# Side-chain swaps in a minibinder against copper resistance protein C

The target was copper resistance protein C from Enterobacteriaceae: MVFGARQLTFLAVIASFTPSTVFAHAHLVSQTPAADVTVTPAPSKLTLSFSEGVEPGFSGVTLNGPQQQKPATGKVQLAAGNAKTLIVPLETVLTAGDWRVDWHVVSVDGHKTHGSYRFHVK

The starting design was a 65-residue minibinder: PGLSEEDIERIMAFLREKYPGVSPEQFERFREIMRDIAEWAEGFESFEENLRVLDRLFERFLAQQ

Predicted starting complex, target first:
């Protein structure tokens, strides 16, 4: 993306035909713990890596565990030097059982995406 | 902390002043983007941090079609 794109160009720029930009949605590429694995001990953080850069201030997760537990997480942040990877600190020790991570992110282009995955704590 | 309607209007006032040549239609489309993502505005510690992020998103929005 180039000129016409930024300071667009209302100054009688011959804004030629611009193709419709397919919005860039971030999709989950990988995570730790990985989906459908069993881990021991319980993790102290989650990492979620996306196909596009994401805005941590508009992004987060909900944890859903055994007996309808929904522990709060710490503040979501980007991994150092990596605009595509969220770090989710866990401020409680996850109990043994199945855990579902419901995630939501806003890409650096302002597009919302969400999804979920599971892992098991032994 | 969220992104309230009051916050959105303060951000719009700032953007209109910083980007005076942008059309009213583009401003309204971005307002709707801010409203759409406002429900997920959970990680900001201040209005200033929110403004910096939304200013950056606005520049990206203007760069797109």
């Amino acid at each position: 993306m180039v000129f016409g794109a930024r300071q667009l160009t209302f100054l009688a720029v011959i804004a030629s035909f611009t193709p419709s930009t397919v919005f860039a949605h971030a999709h989950l590429v990988s995570q730790t713990p990985a989906a459908d694995v069993t881990v021991t001990p319980a993790p102290s953080k989650l990492t979620l890596s996306f196909s596009e850069g994401v805005e941590p201030g508009f992004s987060g997760v909900t944890l859903n565990g055994p007996q309808q537990q929904k522990p709060a997480t710490g503040k979501v942040q980007l991994a150092a030097g990596n605009a595509k990877t969220l770090i989710v600190p866990l401020e409680t020790v996850l109990t043994a059982g199945d855990w579902r991570v419901d995630w939501h992110v806003v890409s650096v282009d302002g597009h919302k995406t969400h999804g979920s995955y599971r892992f098991h704590v032994k | 902390p969220g992104l309230s309607e009051e916050d959105i209007e303060r951000i719009m006032a700032f953007l209109r002043e910083k980007y005076p040549g942008v059309s009213p239609e583009q401003f309204e489309r971005f307002r709707e983007i801010m409203r759409d993502i406002a429900e997920w505005a959970e990680g900001f510690e201040s209005f200033e941090e929110n403004l910096r992020v939304l200013d950056r998103l606005f520049e990206r929005f203007l760069a797109q079609q």

The site spanned a strand surface of the target, including His104, Val105, Val106 and Lys112, and the loops bearing Glu55, Gly57, Phe58, Lys75, Val108 and Asp109. The binder laid its second helix on the strands, the following loop beside Gly57, and its third helix across Phe58 towards Asp109. All structures and binding outcomes described here were computed, and none was measured. Each mutant was made from the best design so far, the incumbent, and compared with it.

## The loop and its flanking helices

The first mutant carried phenylalanine in place of the binder's Glu42 and Leu62, and the predicted effect was strongly negative. Glu42 had formed a main-chain hydrogen bond with the target's Gly57, whereas Leu62 had no stable target contact. The mutant could not be placed reliably on the target, and neither swap could be singled out.

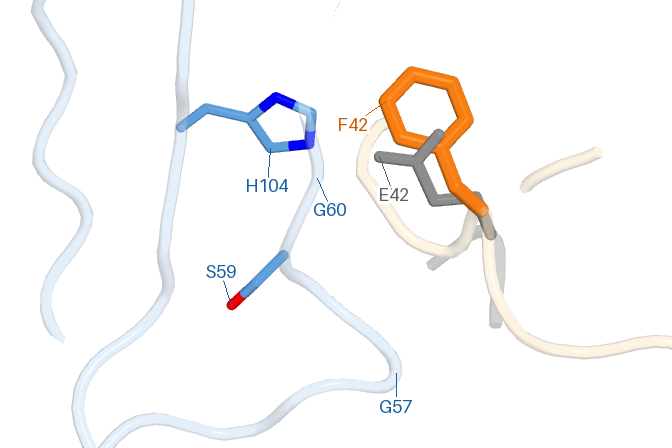
Phenylalanine (orange) in place of Glu42 (gray), with the target's Gly57, Ser59, Gly60 and His104 in blue. The close-ups each come from a single predicted structure, whose polar contacts are dashed; the text follows the consensus of the predictions, so the two can differ.

With methionine in place of Ala41 and aspartate in place of Glu49, the modelled interface deteriorated severely. Ala41 had rested on the target's Phe58, while Glu49 only grazed its Lys75. No dependable binding arrangement emerged. Methionine may have crowded a space suited to a methyl group, although the aspartate could also have been responsible.

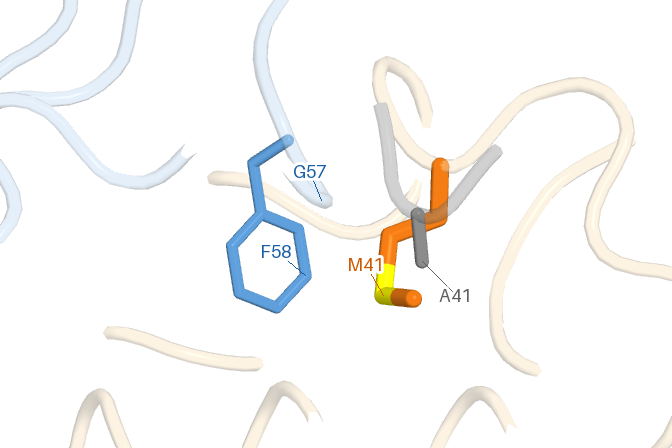
Methionine in place of Ala41, beside the target's Gly57 and Phe58.

Glutamate in place of both Gln26 and Asp36 was predicted to be harmful. Position 26 stayed clear of the target. Asp36 had engaged the target's Lys112 through packing, a backbone hydrogen bond and a salt bridge, of which glutamate kept only the last. The binder's Ile37 and Glu39 also lost hold of that lysine, suggesting that the longer acid disturbed its surroundings.

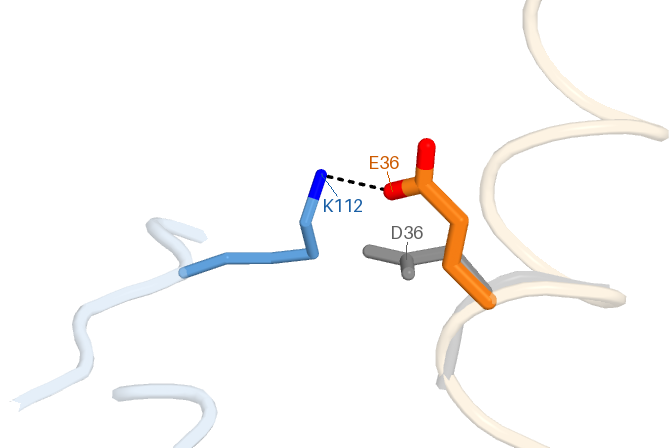
Glutamate in place of Asp36 near the target's Lys112, with the old binder laid onto the new pose.

Methionine in place of Glu49, together with leucine in place of Gln64, had a negative predicted effect. Methionine made no lasting target contact. Leucine packed against the target's Phe23 and Asp109 but could not reproduce the glutamine's hydrogen bond to Asp109, and the binder's Arg60 lost its salt bridge there. The new packing apparently did not repay the polar losses.

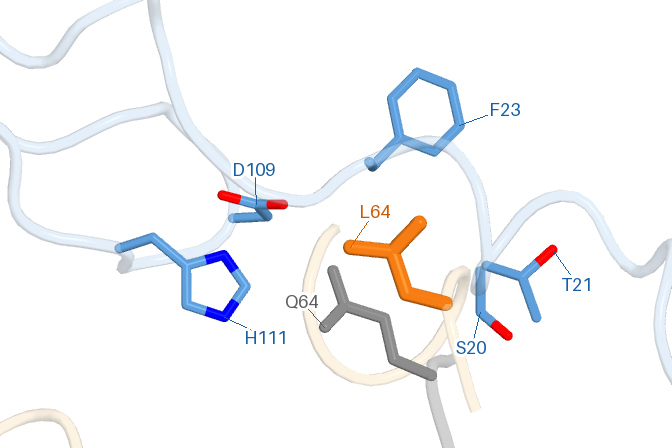
Leucine in place of Gln64, with the target's Phe23, Asp109 and His111.

The next mutant had isoleucine in place of Ala41 and Ala63, methionine in place of Glu45, and lysine in place of Arg60. It was predicted to be very harmful, and its position on the target was uncertain. Methionine could not sustain Glu45's salt bridge to the target's Lys75, and isoleucine added bulk where Ala41 had met Phe58. Lysine preserved the charge with which Arg60 had paired with Asp109, and Ala63 had lain outside the interface. Individual contributions were inseparable.

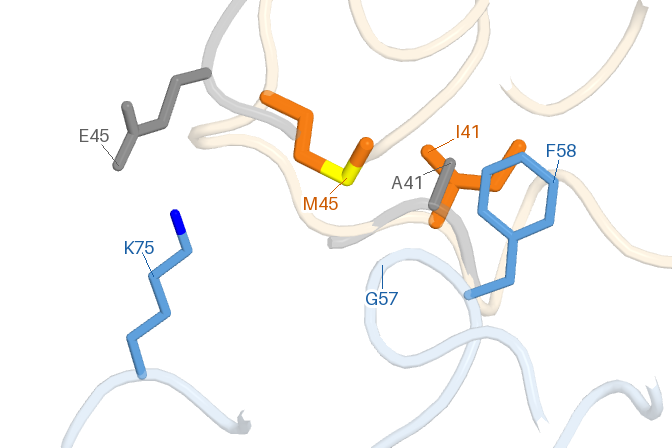
Isoleucine in place of Ala41 and methionine in place of Glu45, with the target's Gly57, Phe58 and Lys75.

Leucine in place of Gly21, glutamine in place of Asp36, threonine in place of Glu45 and tyrosine in place of Ala63 together made the modelled interface deteriorate sharply. No credible complex was obtained. Gly21 and Ala63 had not engaged the target, but the other swaps neutralised acids paired with its Lys112 and Lys75, a plausible though unproven cause.

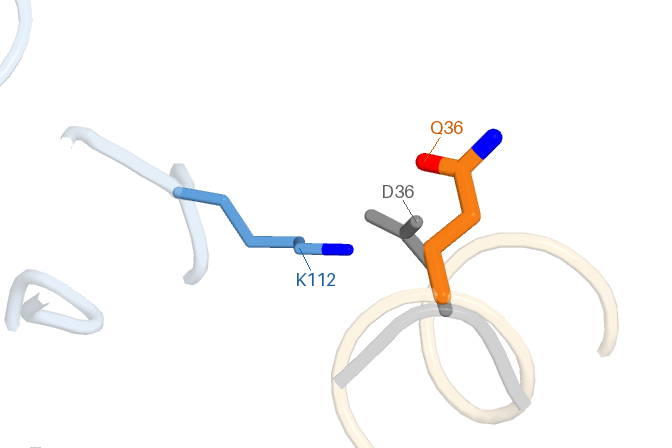
Glutamine in place of Asp36, beside the target's Lys112.

## The start of the third helix

Tyrosine in place of Glu49, tested alone, was predicted to be harmful. Where glutamate had brushed the target's Lys75, tyrosine packed on Gly57 and hydrogen-bonded to its backbone. However, the binder's Gly43 lost its own bond to Gly57, and Phe44 left both Gly57 and Phe58. The ring seemed to compete with the binder's loop for the same surface.

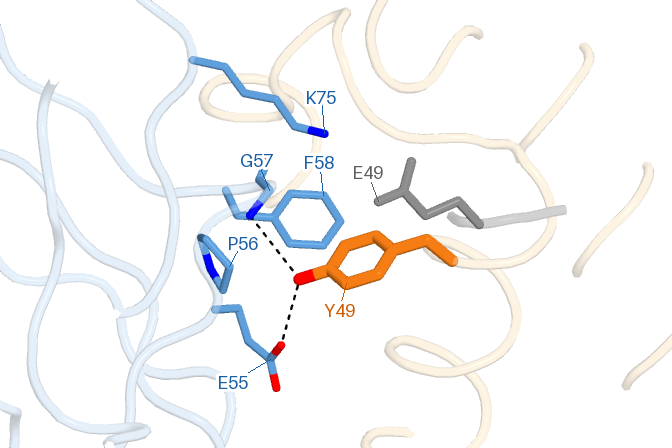
Tyrosine in place of Glu49, among the target's Glu55, Pro56, Gly57, Phe58 and Lys75.

For valine in place of Glu49, the predicted effect was strongly negative, with no trustworthy placement of the binder. The glutamate's marginal contact with the target's Lys75 hardly explained so large a change. Loss of a nearby negative charge, or valine's poor helix propensity, may have contributed.

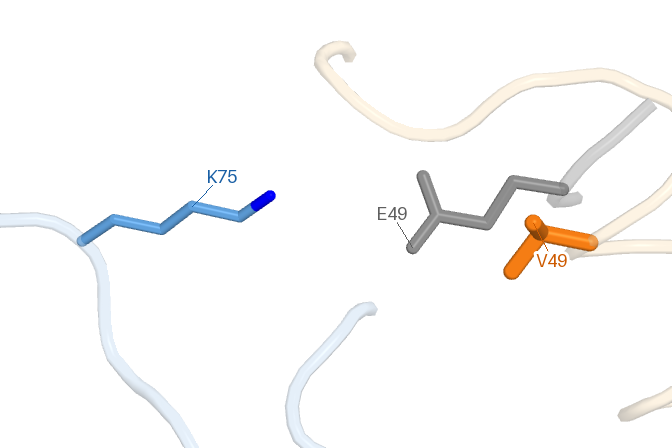
Valine in place of Glu49, near the target's Lys75.

## The periphery and the face of the third helix

Tyrosine in place of Val22 was predicted to be harmless, though no improvement. Neither side chain made persistent contact with the target, so this loop position probably had room for a ring. The starting design remained the incumbent.

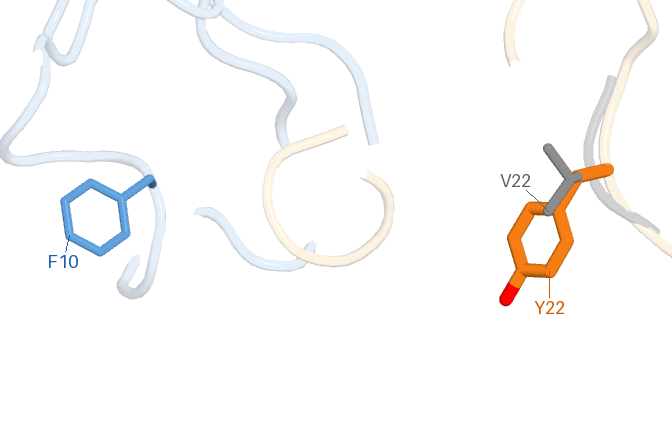
Tyrosine in place of Val22, with the target's Phe10.

When glutamine went in place of Leu57 and glutamate in place of Leu62, the modelled interface deteriorated greatly and lacked a well-defined arrangement. The binder's Leu57 had packed on the target's Val108 and Asp109, while Leu62 had no regular partner there. Making both polar may have weakened the interface, the binder's own core, or both.

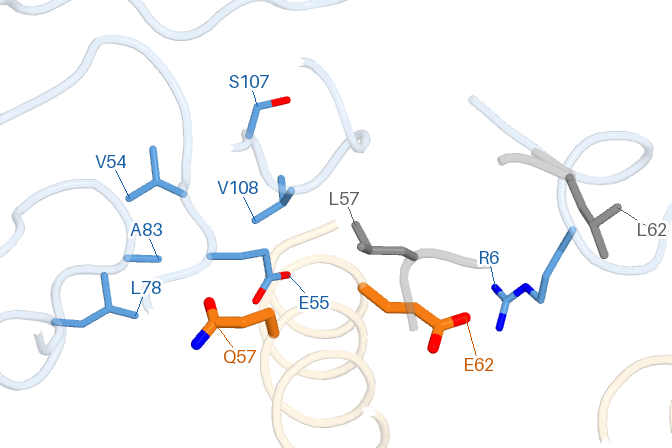
Glutamine in place of Leu57 and glutamate in place of Leu62, laid onto the earlier design's pose, with target residues including Glu55, Ser107 and Val108.

Aspartate in place of Gln26, with valine in place of Ile33, had an essentially neutral predicted effect and was not retained. Position 26 again stayed off the target, and valine skimmed the target's Gly110 as isoleucine had. The salt bridge from the binder's Arg60 to Asp109 disappeared without evident cost, suggesting that it was dispensable.

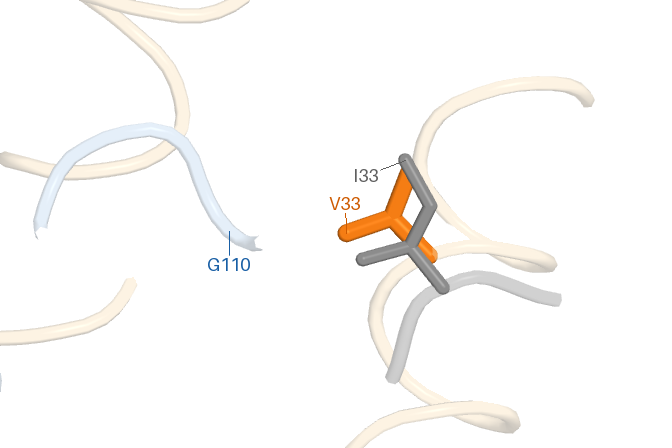
Valine in place of Ile33, near the target's Gly110.

Isoleucine in place of Leu57 was predicted to be helpful, and this mutant became the incumbent. The side chain's packing moved from the target's Val108 and Asp109 to Glu55. Isoleucine is equally hydrophobic but branches closer to the backbone, so the gain probably reflected shape.

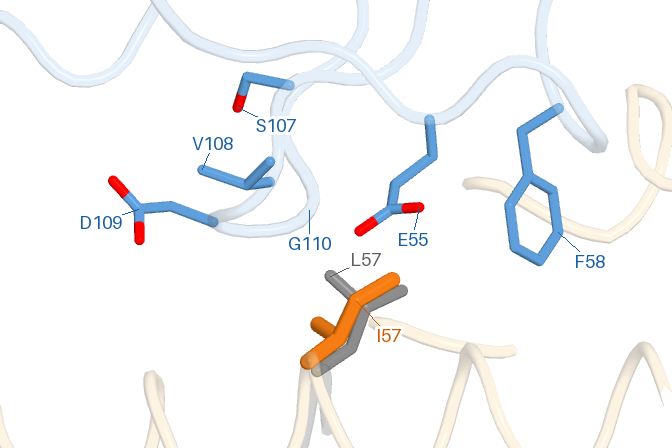
Isoleucine in place of Leu57, with the target's Glu55, Phe58, Val108 and Asp109.

## Around the target's lysines and Phe58

The modelled interface improved with aspartate in place of Glu45, and the swap was carried forward. Both acids formed a salt bridge with the target's Lys75, so the contacts did not explain the difference. The shorter side chain may have sacrificed less flexibility in making the same pairing.

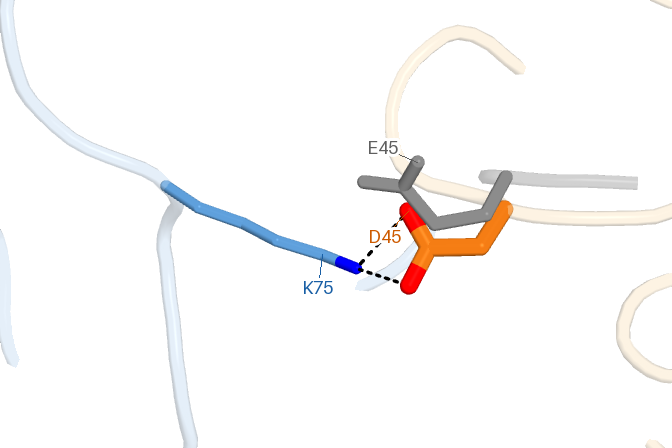
Aspartate in place of Glu45, beside the target's Lys75.

Histidine in place of Trp40, combined with tyrosine in place of Ala41, was predicted to be severely harmful, leaving the binding mode unresolved. Trp40 had covered the target's Phe58, His104, Val105, Val106 and Lys112. A smaller, more polar ring may have served that patch poorly, and tyrosine may have crowded Phe58, but the effects could not be separated.

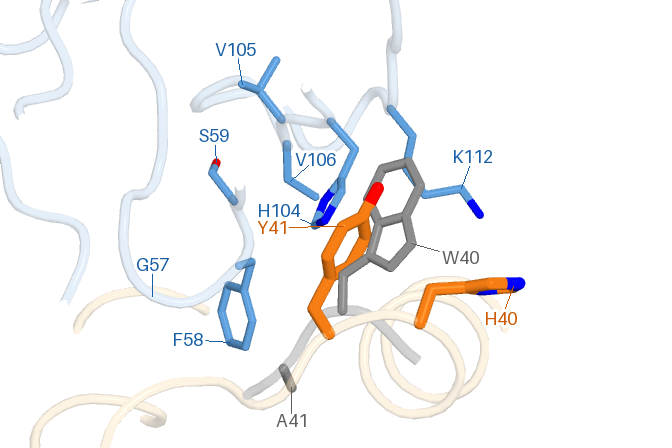
Histidine in place of Trp40 and tyrosine in place of Ala41, with the target's Phe58, His104, Val105, Val106 and Lys112.

Glutamate in place of Asp36, now on its own, had a strongly negative predicted effect. It kept the packing and salt bridge with the target's Lys112 but lost the backbone hydrogen bond. As before, the binder's Ile37 and Glu39 disengaged from that lysine, and added packing elsewhere did not compensate. The site evidently depended on the acid's length as well as its charge.

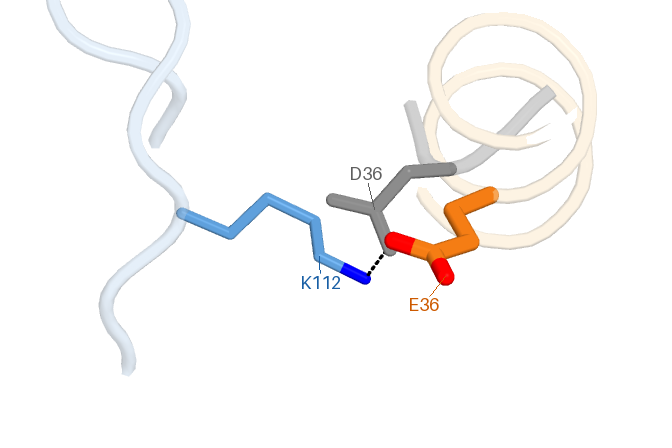
Glutamate in place of Asp36, beside the target's Lys112.

With aspartate in place of Glu42 and valine in place of Arg60, the modelled interface improved, giving a new incumbent. Position 42 lost its main-chain bond to the target's Gly57, and packing at position 60 shifted from Val108 to Asp109. The binder's Ile57 lay against both Glu55 and Phe58, although Trp40 left Phe58. A closer fit of the third helix was one possible explanation, but neither swap could claim the credit alone.

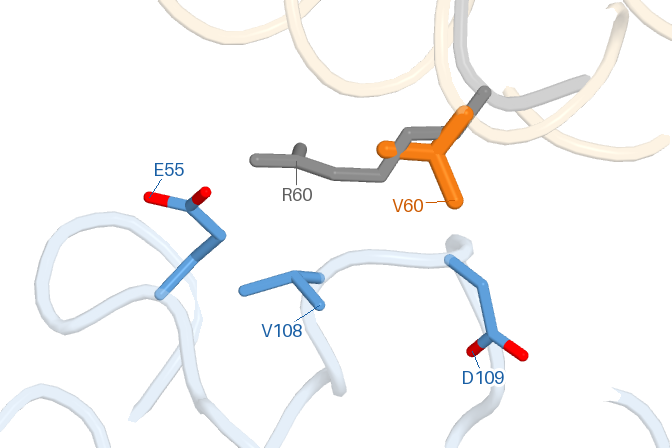
Valine in place of Arg60, with the target's Glu55, Val108 and Asp109.

## The amino terminus and the strand surface

Valine in place of Pro1 was predicted to be harmful. Neither residue held any steady contact with the target. The binder's Ile57 lost its packing on the target's Phe58 while Trp40 gained Thr113, but the contacts did not reveal how so remote a swap could act.

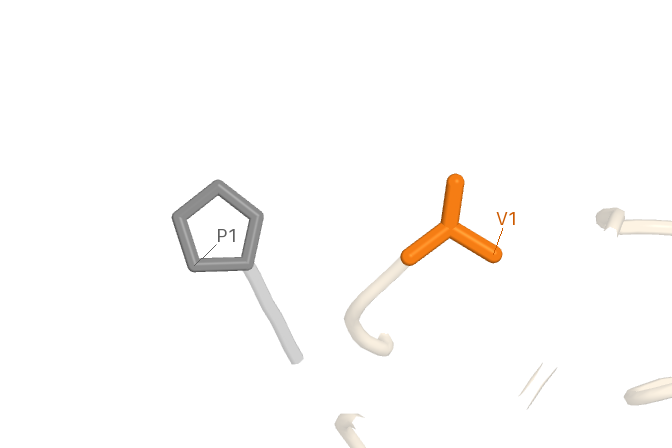
Valine in place of Pro1, with the old binder laid onto the new pose and no target residue near enough to draw.

Leucine in place of Trp40 and tyrosine in place of Gln64 produced a large negative predicted effect. Leucine reached the target's Phe58 and kept His104 and Lys112, but left Val105 and Val106, and the binder's Glu39 lost its salt bridge to Lys112. Tyrosine exchanged the hydrogen bond to Asp109 for packing on Phe23. Poorer coverage of the strands was a likely contributor.

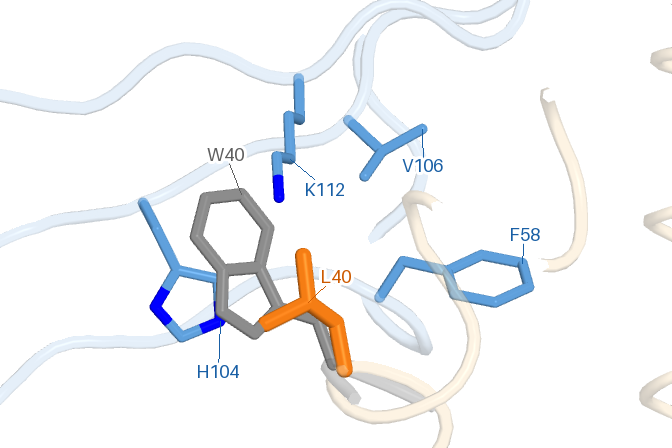
Leucine in place of Trp40, with the target's Phe58, His104, Val106 and Lys112 and the old binder laid onto the new pose.

A mutant with leucine in place of Met12, tyrosine in place of Trp40, methionine in place of Asn50 and alanine in place of Val53 was predicted to be helpful and became the incumbent. Tyrosine kept the tryptophan's strand contacts and also reached the target's Phe58, suggesting that a broad aromatic ring suited this patch. Leu12 and Met50 stayed off the target, and Ala53 only brushed Glu55 and Phe58, on which valine had packed. The binder's Glu49 gained a salt bridge to Lys75, Asp45 packed on that lysine and Val60 reached Val108, while Gln64 lost its bond to Asp109. The gain could be assigned only to the combination.

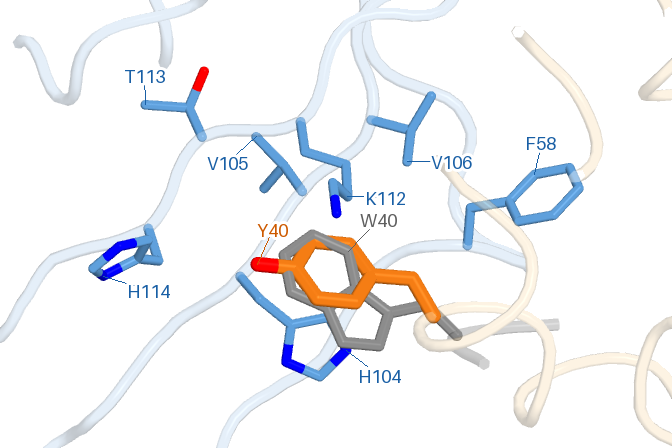
Tyrosine in place of Trp40, with the target's Phe58, His104, Val105, Val106 and Lys112.

## The interface as a whole

That last mutant was the best design overall: PGLSEEDIERILAFLREKYPGVSPEQFERFREIMRDIAEYADGFDSFEEMLRALDRIFEVFLAQQ

It carried Leu12, Tyr40, Asp42, Asp45, Met50, Ala53, Ile57 and Val60. Its interface was confidently modelled and predicted to be far better than that of the starting design.

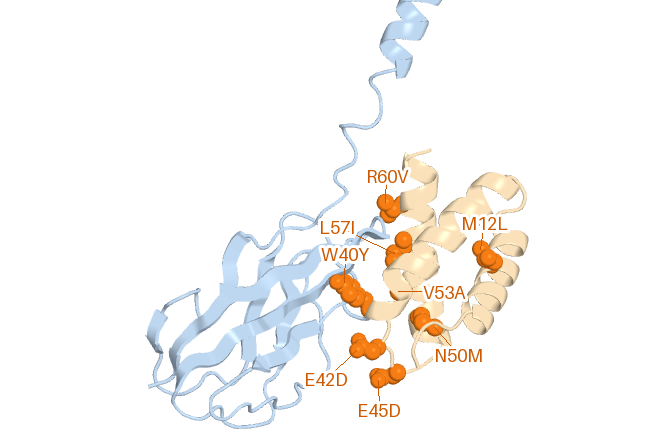
The final complex, with the target pale blue, the binder pale orange and side chains differing from the start as orange spheres.

The predictions favored a hydrophobic enclosure of the target's Phe58, supplied by the binder's Leu3, Ile37, Tyr40, Ala41, Phe44, Leu54 and Ile57. Position 40 fared best with tyrosine or tryptophan spanning the strands, and position 57 with isoleucine. The binder's Gly43 and Phe44 held the loop against the target's Gly57, and Val60 sufficed beside Val108 and Asp109.

Around this centre, the predictions favored complementary charges of suitable reach: the binder's Asp36 and Glu39 for the target's Lys112, Asp45 and Glu49 for Lys75, and Arg56 for Glu55. They argued most directly against lengthening Asp36 or replacing Glu49 with tyrosine or valine. More tentatively, because these swaps never came alone, they disfavored enlarging Ala41, neutralising position 45, and putting leucine or histidine at position 40.